The binder covers a patch of the Enterocloster PTS glucose transporter subunit IIA where strands, loops and helices bring together methionine, leucine and valine side chains, with charged residues close by. The binder is a nanobody, and residues are numbered sequentially along each chain, not by an antibody scheme.

Target sequence: MLGIFKKKISVCAPFDGRTMDMTEVRDPVFAQLMMGDGCALIPASGDVLAPVSGRVELVAGTGHAICLKTEEGLELMIHYGIDTVKFAGKGFEVKAAVGQQVRVGDLLCHADMDFFKKQGVDLTSPILVLDSNQFAVVNKQLGKDVTAGEPIFSVVRK

Starting nanobody: EVQLVESGGGVVQPGRSLRLSCAASGFTDIVLYQHWVRQAPGKGLEWIGNIWIDGFIVYNPSLKSLVTISRDDSTNTLYLQMNSLRAEDTAIYYCARVTSDPGGKVTLYWGKGTLVTVSS

Structure prediction before any mutation:
Amino acid sequence: MLGIFKKKISVCAPFDGRTMDMTEVRDPVFAQLMMGDGCALIPASGDVLAPVSGRVELVAGTGHAICLKTEEGLELMIHYGIDTVKFAGKGFEVKAAVGQQVRVGDLLCHADMDFFKKQGVDLTSPILVLDSNQFAVVNKQLGKDVTAGEPIFSVVRK
Amino acid sequence: EVQLVESGGGVVQPGRSLRLSCAASGFTDIVLYQHWVRQAPGKGLEWIGNIWIDGFIVYNPSLKSLVTISRDDSTNTLYLQMNSLRAEDTAIYYCARVTSDPGGKVTLYWGKGTLVTVSS
């Protein structure tokens, strides 16, 4: 029985990019960790891949945000860009469906980075734990260039 | 001038339900998100959930079974329905609004709060 140490859930980069502190995100709700702790990632690639294995819990109608729930009960949100919701789904091709089981690296969505760059949109993407009462974020990998699938932080139950 | 005004707070008995309102006025920028947040005595802020510009709703998983967020765009009002209230739900309840101006500047606005006391 190894249940006396805390299990770490590894959260992986959902796309290529550069990690940054959540507190540097231009939306104060993310920056103040109001929705939850985590980090942000400035994307360098358009495919959005599952950062954890679990069930697709929520898919925004616009496709810019997806929430996954792991077997441990961790609910994690990927919020692609800051202001991307206002395009009413333009620029996203969602592949994930609510209820779908996914593994780390499975394709969730295609994001058209060229479309968003033409619009002048901040593509900084918060990746956050929705239930900070039950889960703590540890081992953040900040200020680093990462590839999709590379660990960017871990989560432990409090 | 922009305003967010919460109402509907007060003293309620445990087990009862309560609906809070947040009336917004004076906003001309794009409204990206509307939030409910609470602060219990002696504690930090606790995010309850939000509704997005497109109507999509996200809840704090710990509170999801107890609350419902809705809005009425015709009256520019955000609602929080709370059910099966407990003493630990005693808090000041705030609405908050995130906007984006034409230049892409994102701004967070807070209401003044409404006190809910669940007496037991």
């Amino acid at each position: 029985m190894l249940g006396i140490f805390k299990k770490k859930i590894s959260v992986c980069a959902p796309f290529d990019g550069r990690t940054m502190d959540m507190t540097e995100v231009r939306d104060p709700v993310f920056a103040q960790l109001m929705m939850g702790d985590g980090c942000a990632l400035i994307p360098a690639s358009g495919d959005v891949l599952a950062p954890v294995s679990g069930r697709v819990e929520l898919v925004a109608g616009t496709g810019h945000a997806i929430c996954l729930k792991t077997e441990e009960g961790l609910e994690l949100m990927i919020h692609y860009g800051i202001d991307t919701v206002k395009f009413a789904g333009k620029g996203f091709e969602v592949k994930a469906a609510v209820g779908q089981q996914v593994r780390v690296g499975d394709l969730l969505c295609h994001a058209d980075m060229d479309f968003f760059k033409k619009q002048g949109v901040d593509l900084t993407s918060p990746i956050l734990v929705l239930d900070s009462n039950q889960f703590a974020v540890v081992n953040k990998q900040l200020g680093k260039d990462v590839t999709a699938g590379e660990p960017i932080f871990s989560v432990v139950r409090k | 001038e922009v305003q967010l005004v919460e109402s509907g707070g007060g003293v309620v008995q445990p087990g009862r339900s309560l609906r809070l309102s947040c009336a917004a006025s004076g906003f001309t920028d794009i409204v990206l998100y509307q939030h409910w947040v609470r602060q219990a005595p002696g504690k930090g802020l606790e995010w309850i959930g939000n509704i997005w510009i497109d109507g999509f709703i996200v809840y704090n998983p710990s509170l999801k079974s107890l609350v419902t967020i809705s809005r009425d765009d015709s009256t520019n009002t955000l609602y929080l329905q709370m059910n099966s209230l407990r003493a630990e739900d005693t808090a000041i309840y705030y609405c908050a609004r995130v906007t984006s101006d034409p230049g892409g500047k994102v701004t967070l606005y807070w209401g003044k709060g409404t006190l809910v006391t669940v007496s037991s």

All structures and binding effects here are computed predictions, and experiments might show otherwise. Each variant is made from and compared with the parent, the best design so far.

## Variant 1

In the binder's CDR2, Phe56 rests on target Leu58, Val59 and Ala60, and Val58 on Met77 and Leu130. Is F56L+V58G beneficial, detrimental or neutral?

Detrimental, by prediction. Leu56 keeps Leu58 and Ala60, but Gly58 only grazes target Leu58. Lost hydrophobic packing is the likely cost, though neither substitution is isolated.

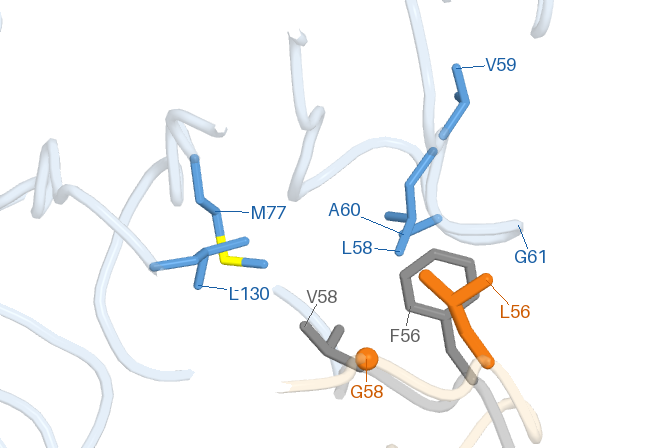
F56L+V58G near target Leu58, Met77 and Leu130, with old side chains gray, new ones orange and target residues blue. In every panel, a dashed line is a polar contact in that particular model; the text follows the consensus of the predictions, so the two can differ.

## Variant 2

Binder His35 (CDR1) touches target Val29, Asp54 (CDR2) touches Thr62, and Val106 (CDR3) touches Asp27. Does H35W+D54N+V106E help or hurt?

It hurts predicted binding. Trp35 adds target Met34, and Asn54 hydrogen-bonds to Thr62. Glu106 forms a salt bridge with Arg26 but lies near Asp27 and Asp83, whose repulsion may offset these gains.

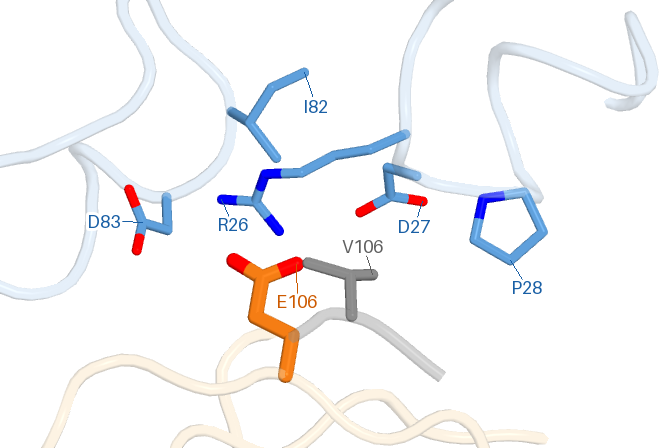
V106E beside target Arg26, Asp27 and Asp83.

## Variant 3

Binder Phe56 lies along target Leu58 to Ala60, and Val106 meets Asp27. Does F56Y+V106W gain affinity?

No, predicted affinity falls. Trp106 adds target Ile82 and Asp83, while Tyr56 retains only Leu58. The extra CDR3 contacts may not repay the CDR2 loss.

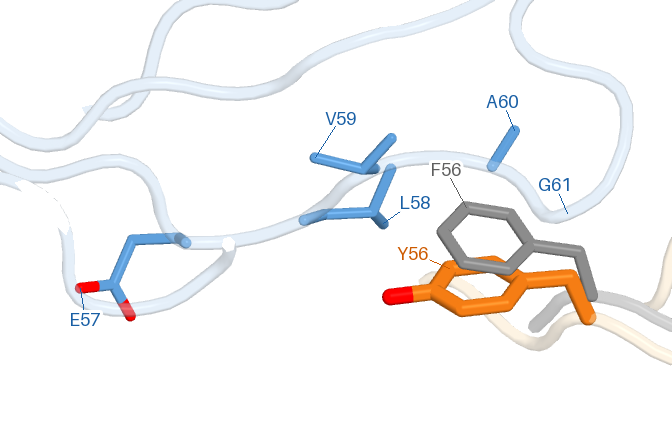
F56Y beside target Leu58, Val59 and Ala60.

## Variant 4

Binder Leu32 (CDR1) sits against target Asp83 and Val85, Asp54 against Thr62, and Phe56 against Leu58 to Ala60. Which describes L32D+D54N+F56K: beneficial, detrimental or neutral?

It is predicted to be strongly detrimental. No reliable bound arrangement emerges, so new contacts are unknown. Putting charges in place of two hydrophobic contacts plausibly carries a desolvation cost.

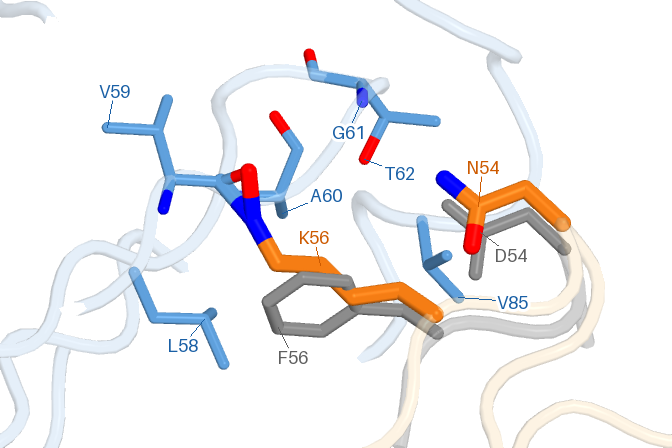
D54N+F56K near target Leu58, Ala60 and Thr62.

## Variant 5

Binder Asp54 touches target Thr62, and Val58 touches Met77 and Leu130. Is D54E+V58Y a help or a hindrance?

A hindrance, in the model. Glu54 still meets Thr62, and Tyr58 adds target Leu58 and Cys67. These contacts do not explain the decline.

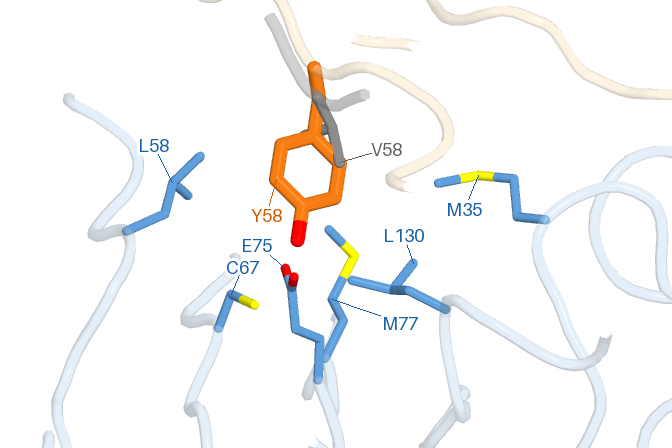
V58Y among target Leu58, Cys67, Met77 and Leu130.

## Variant 6

In CDR2, binder Trp52 covers target Ala60, His64, Ala65 and Met77, while Phe56 covers Leu58 to Ala60. Does W52V+F56L raise affinity?

No, computed affinity is about unchanged, and the parent stays. Val52 meets target Val85, Leu56 keeps Leu58 and Ala60, and binder Asp54 gains a hydrogen bond to Thr62. The two aromatic side chains appear replaceable despite their broad contacts.

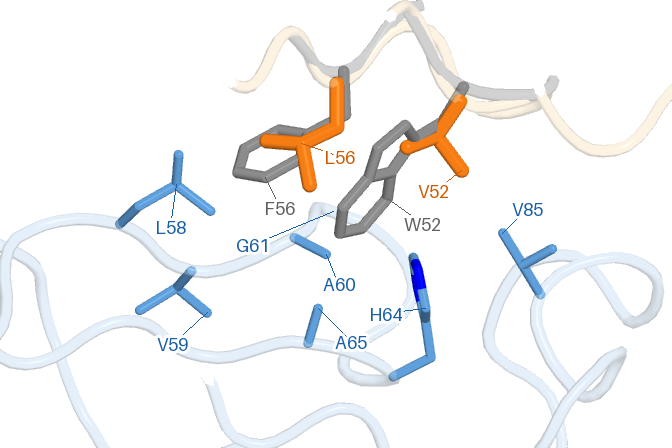
W52V+F56L near target Leu58, Ala60, His64 and Val85.

## Variant 7

Binder Val58 nestles against target Met77 and Leu130. Is V58Y alone beneficial, detrimental or neutral?

The prediction is detrimental. Tyrosine again keeps both contacts and adds target Leu58 and Cys67. Its bulk or hydroxyl may suit this nonpolar spot poorly, which could also account for variant 5.

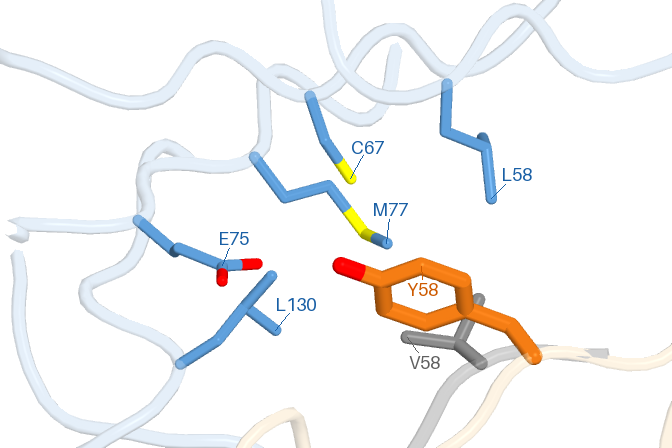
V58Y beside target Cys67, Glu75, Met77 and Leu130.

## Variant 8

Binder Tyr33 in CDR1 hydrogen-bonds to target His79. Does Y33L help or hurt?

Neither, by prediction, so the parent is retained. Leu33 has no lasting contact, but binder Trp52 trades target Ala60 and Ala65 for His79, and Asp54 hydrogen-bonds to Thr62. These adjustments may compensate for the lost bond.

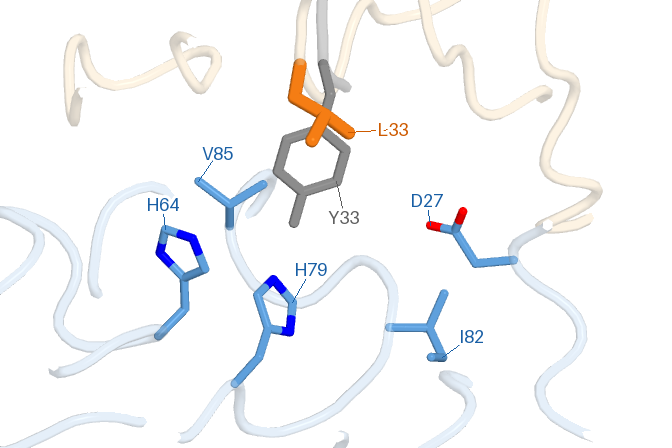
Y33L near target His79, Ile82 and Val85.

## Variant 9

Binder Trp52 contacts target Ala60, His64, Ala65 and Met77, Asp54 contacts Thr62, and Leu108 (CDR3) contacts Pro28 and Val29. Does W52S+D54N+L108M improve affinity?

No, predicted affinity drops sharply. The binder cannot be placed with confidence, so no contacts point to a culprit. Disturbing both loops together may remove too much support.

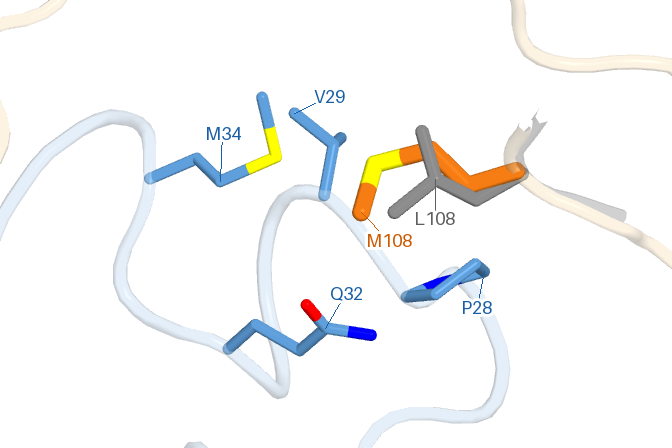
L108M beside target Pro28, Val29 and Met34.

## Variant 10

In CDR3, binder Gly104 brushes target Arg26, and Val106 touches Asp27. Would you call G104S+V106L beneficial, detrimental or neutral?

Beneficial in the model, and this becomes the parent. The Ser104 backbone hydrogen-bonds to Arg26, while Leu106 lies against both Arg26 and Asp27. Leucine's longer, uncharged reach may help, though the pair shares the credit.

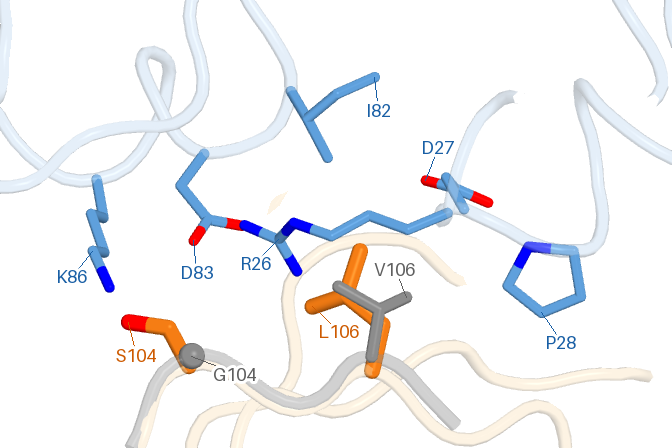
G104S+V106L beside target Arg26 and Asp27.

## Variant 11

Binder Trp52 still covers target Ala60, His64, Ala65 and Met77, while Ser100 (CDR3) now only skims Asp83 and Lys86. Does W52T+S100E help or hurt?

It helps predicted binding, and both substitutions carry forward. Thr52 makes little contact, but Glu100 forms a salt bridge with target Lys86, and binder Val37 gains Met34. The charge pair may outweigh repulsion from nearby Asp83, although neither substitution is tested alone.

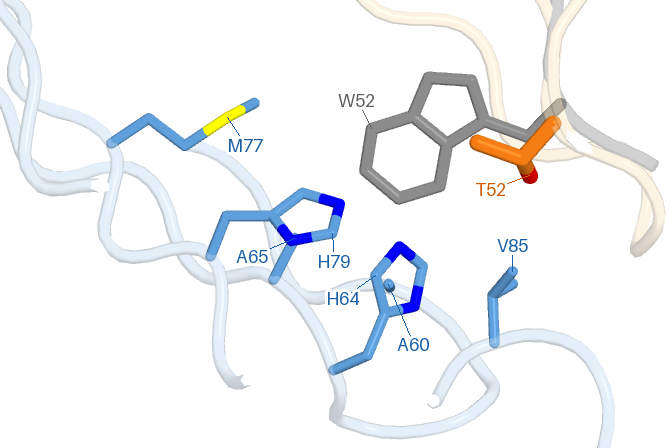
W52T near target Ala60, His64, Met77 and Val85.

## Variant 12

Binder Asp54 now touches and hydrogen-bonds to target Thr62. Is D54E a gain-of-affinity substitution?

Yes, predicted affinity improves, giving a new parent. Glu54 leaves Thr62 and only grazes target Val85, Lys86 and Ala88. The binder shifts: its Leu32 trades Asp83 for Lys86, Tyr33 gains Val85 and His35 gains Met34, while Ile53 loses Val85 and Phe56 loses Ala60. The benefit may come from this repositioning, since glutamate's own contacts explain little.

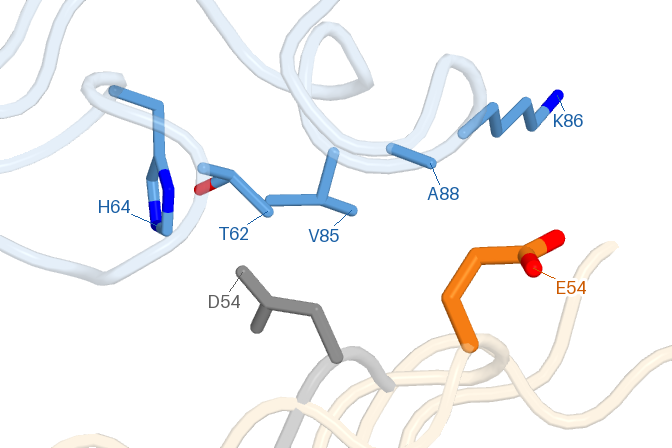
D54E near target Thr62, Val85, Lys86 and Ala88.

## Variant 13

Binder Tyr33 touches target Val85 and hydrogen-bonds to the Ile82 backbone. Glu54 grazes Val85, Lys86 and Ala88, and the Ser104 backbone bonds to Arg26. Is Y33S+E54D+S104G beneficial, detrimental or neutral?

Beneficial, as computed, and it becomes the parent. Ser33 has no steady contact, and Asp54 lightly meets target Thr62 and Val85. Gly104 keeps the Arg26 bond, which needs no side chain. The contacts leave the gain unexplained.

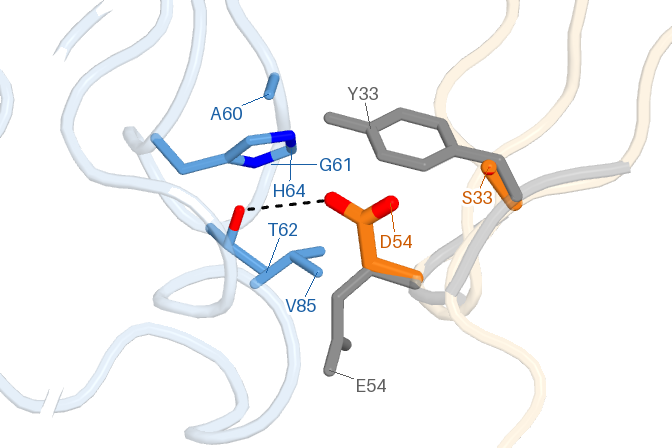
Y33S+E54D near target Thr62, His64 and Val85, with the old binder laid onto the new pose.

## Variant 14

Binder Leu32 has only faint contact with target Asp83 and Lys86, as does Asp54 with Thr62 and Val85. Does L32H+D54G help or hurt?

It is predicted to hurt badly, leaving no dependable complex. Such light contacts do not explain this, but the old residues may support the shapes of their loops.

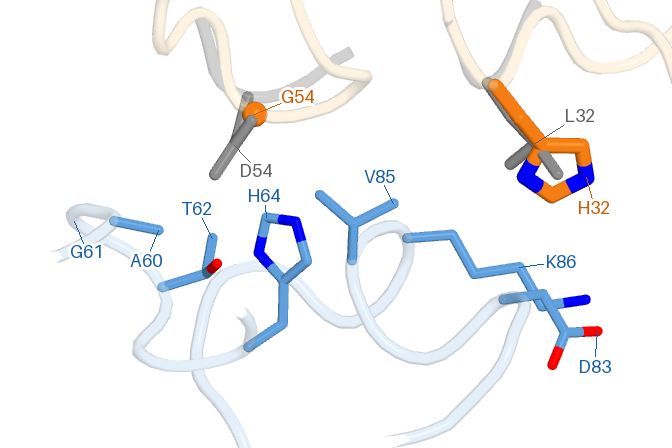
L32H+D54G near target Thr62, Asp83 and Lys86, with the variant laid onto the parent's pose.

## Variant 15

Binder Asp54 skims target Thr62 and Val85, while Leu106 rests on Arg26 and Asp27. Does D54G+L106F increase affinity?

No, modelled affinity is far lower, and the binding position is uncertain. Glycine may loosen CDR2, or the rigid phenyl ring may fit poorly where leucine sat.

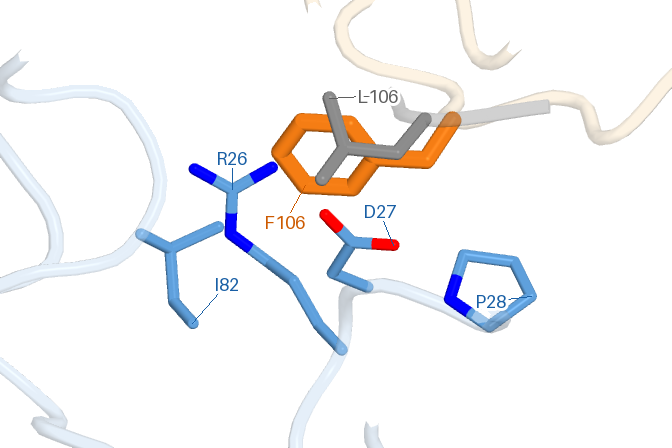
L106F beside target Arg26 and Asp27, with the variant laid onto the parent's pose.

## Variant 16

Binder Asp54 again starts near target Thr62 and Val85, and Leu106 against Arg26 and Asp27. Is D54Y+L106V beneficial, detrimental or neutral?

Strongly detrimental by prediction, with no trustworthy structure to inspect. Valine may give up the Arg26 contact, and tyrosine may crowd CDR2, but their effects cannot be separated.

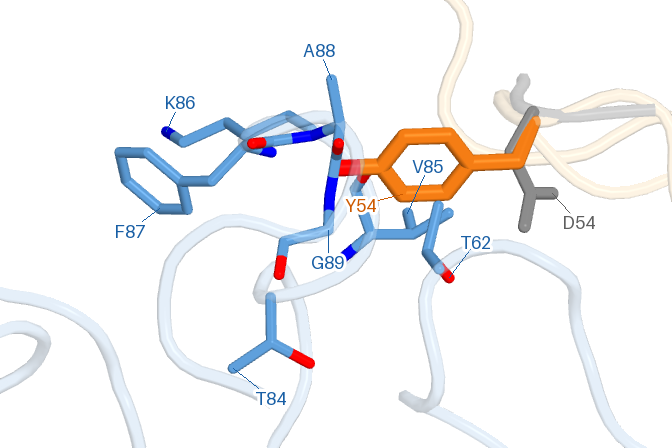
D54Y near target Thr62, Val85 and Lys86, with the variant laid onto the parent's pose.

## What this target wants

The best design is variant 13, predicted to bind far better than the start, with a confidently modelled interface. Its net substitutions are Y33S+W52T+S100E+V106L.

Final nanobody: EVQLVESGGGVVQPGRSLRLSCAASGFTDIVLSQHWVRQAPGKGLEWIGNITIDGFIVYNPSLKSLVTISRDDSTNTLYLQMNSLRAEDTAIYYCARVTEDPGGKLTLYWGKGTLVTVSS

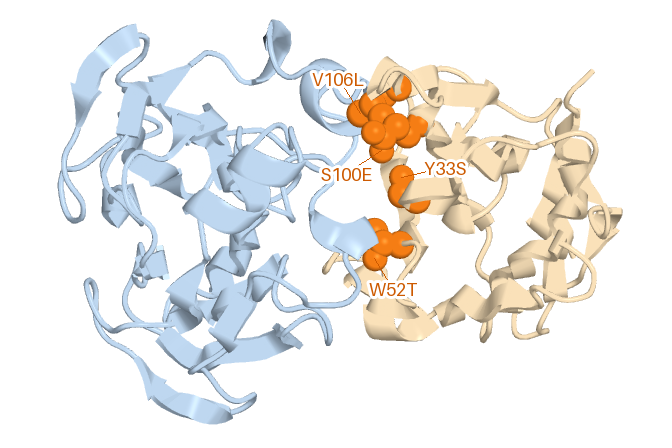
The whole final complex, with the target pale blue, the binder pale orange and side chains that differ from the start as orange spheres.

The predictions favor a hydrophobic center supplied largely by the nanobody framework. Binder Val37, Trp47 and Trp110 gather around target Met34, with Trp47 also reaching Met35 and joining Pro61 on Leu130. These positions are never varied, so their role is inferred from contacts. Binder His35 and Leu108 cover target Val29 and Pro28, respectively.

In CDR3, the favored combination is an acidic residue at 100 for target Lys86, a backbone hydrogen bond from 104 to Arg26, and leucine at 106 against Arg26 and Asp27. Small polar side chains suffice at binder positions 33 and 52, while compact, nonpolar valine suits 58, finally resting on target Leu58.

The predictions argue directly against tyrosine at binder position 58. On the weaker evidence of combined substitutions, they also discourage glycine at 58, aspartate or histidine at 32, and glutamate or aromatics at 106. Position 54 is best kept acidic: aspartate and glutamate both appear in improved designs, whereas every variant removing that charge, always alongside other changes, is predicted to bind worse.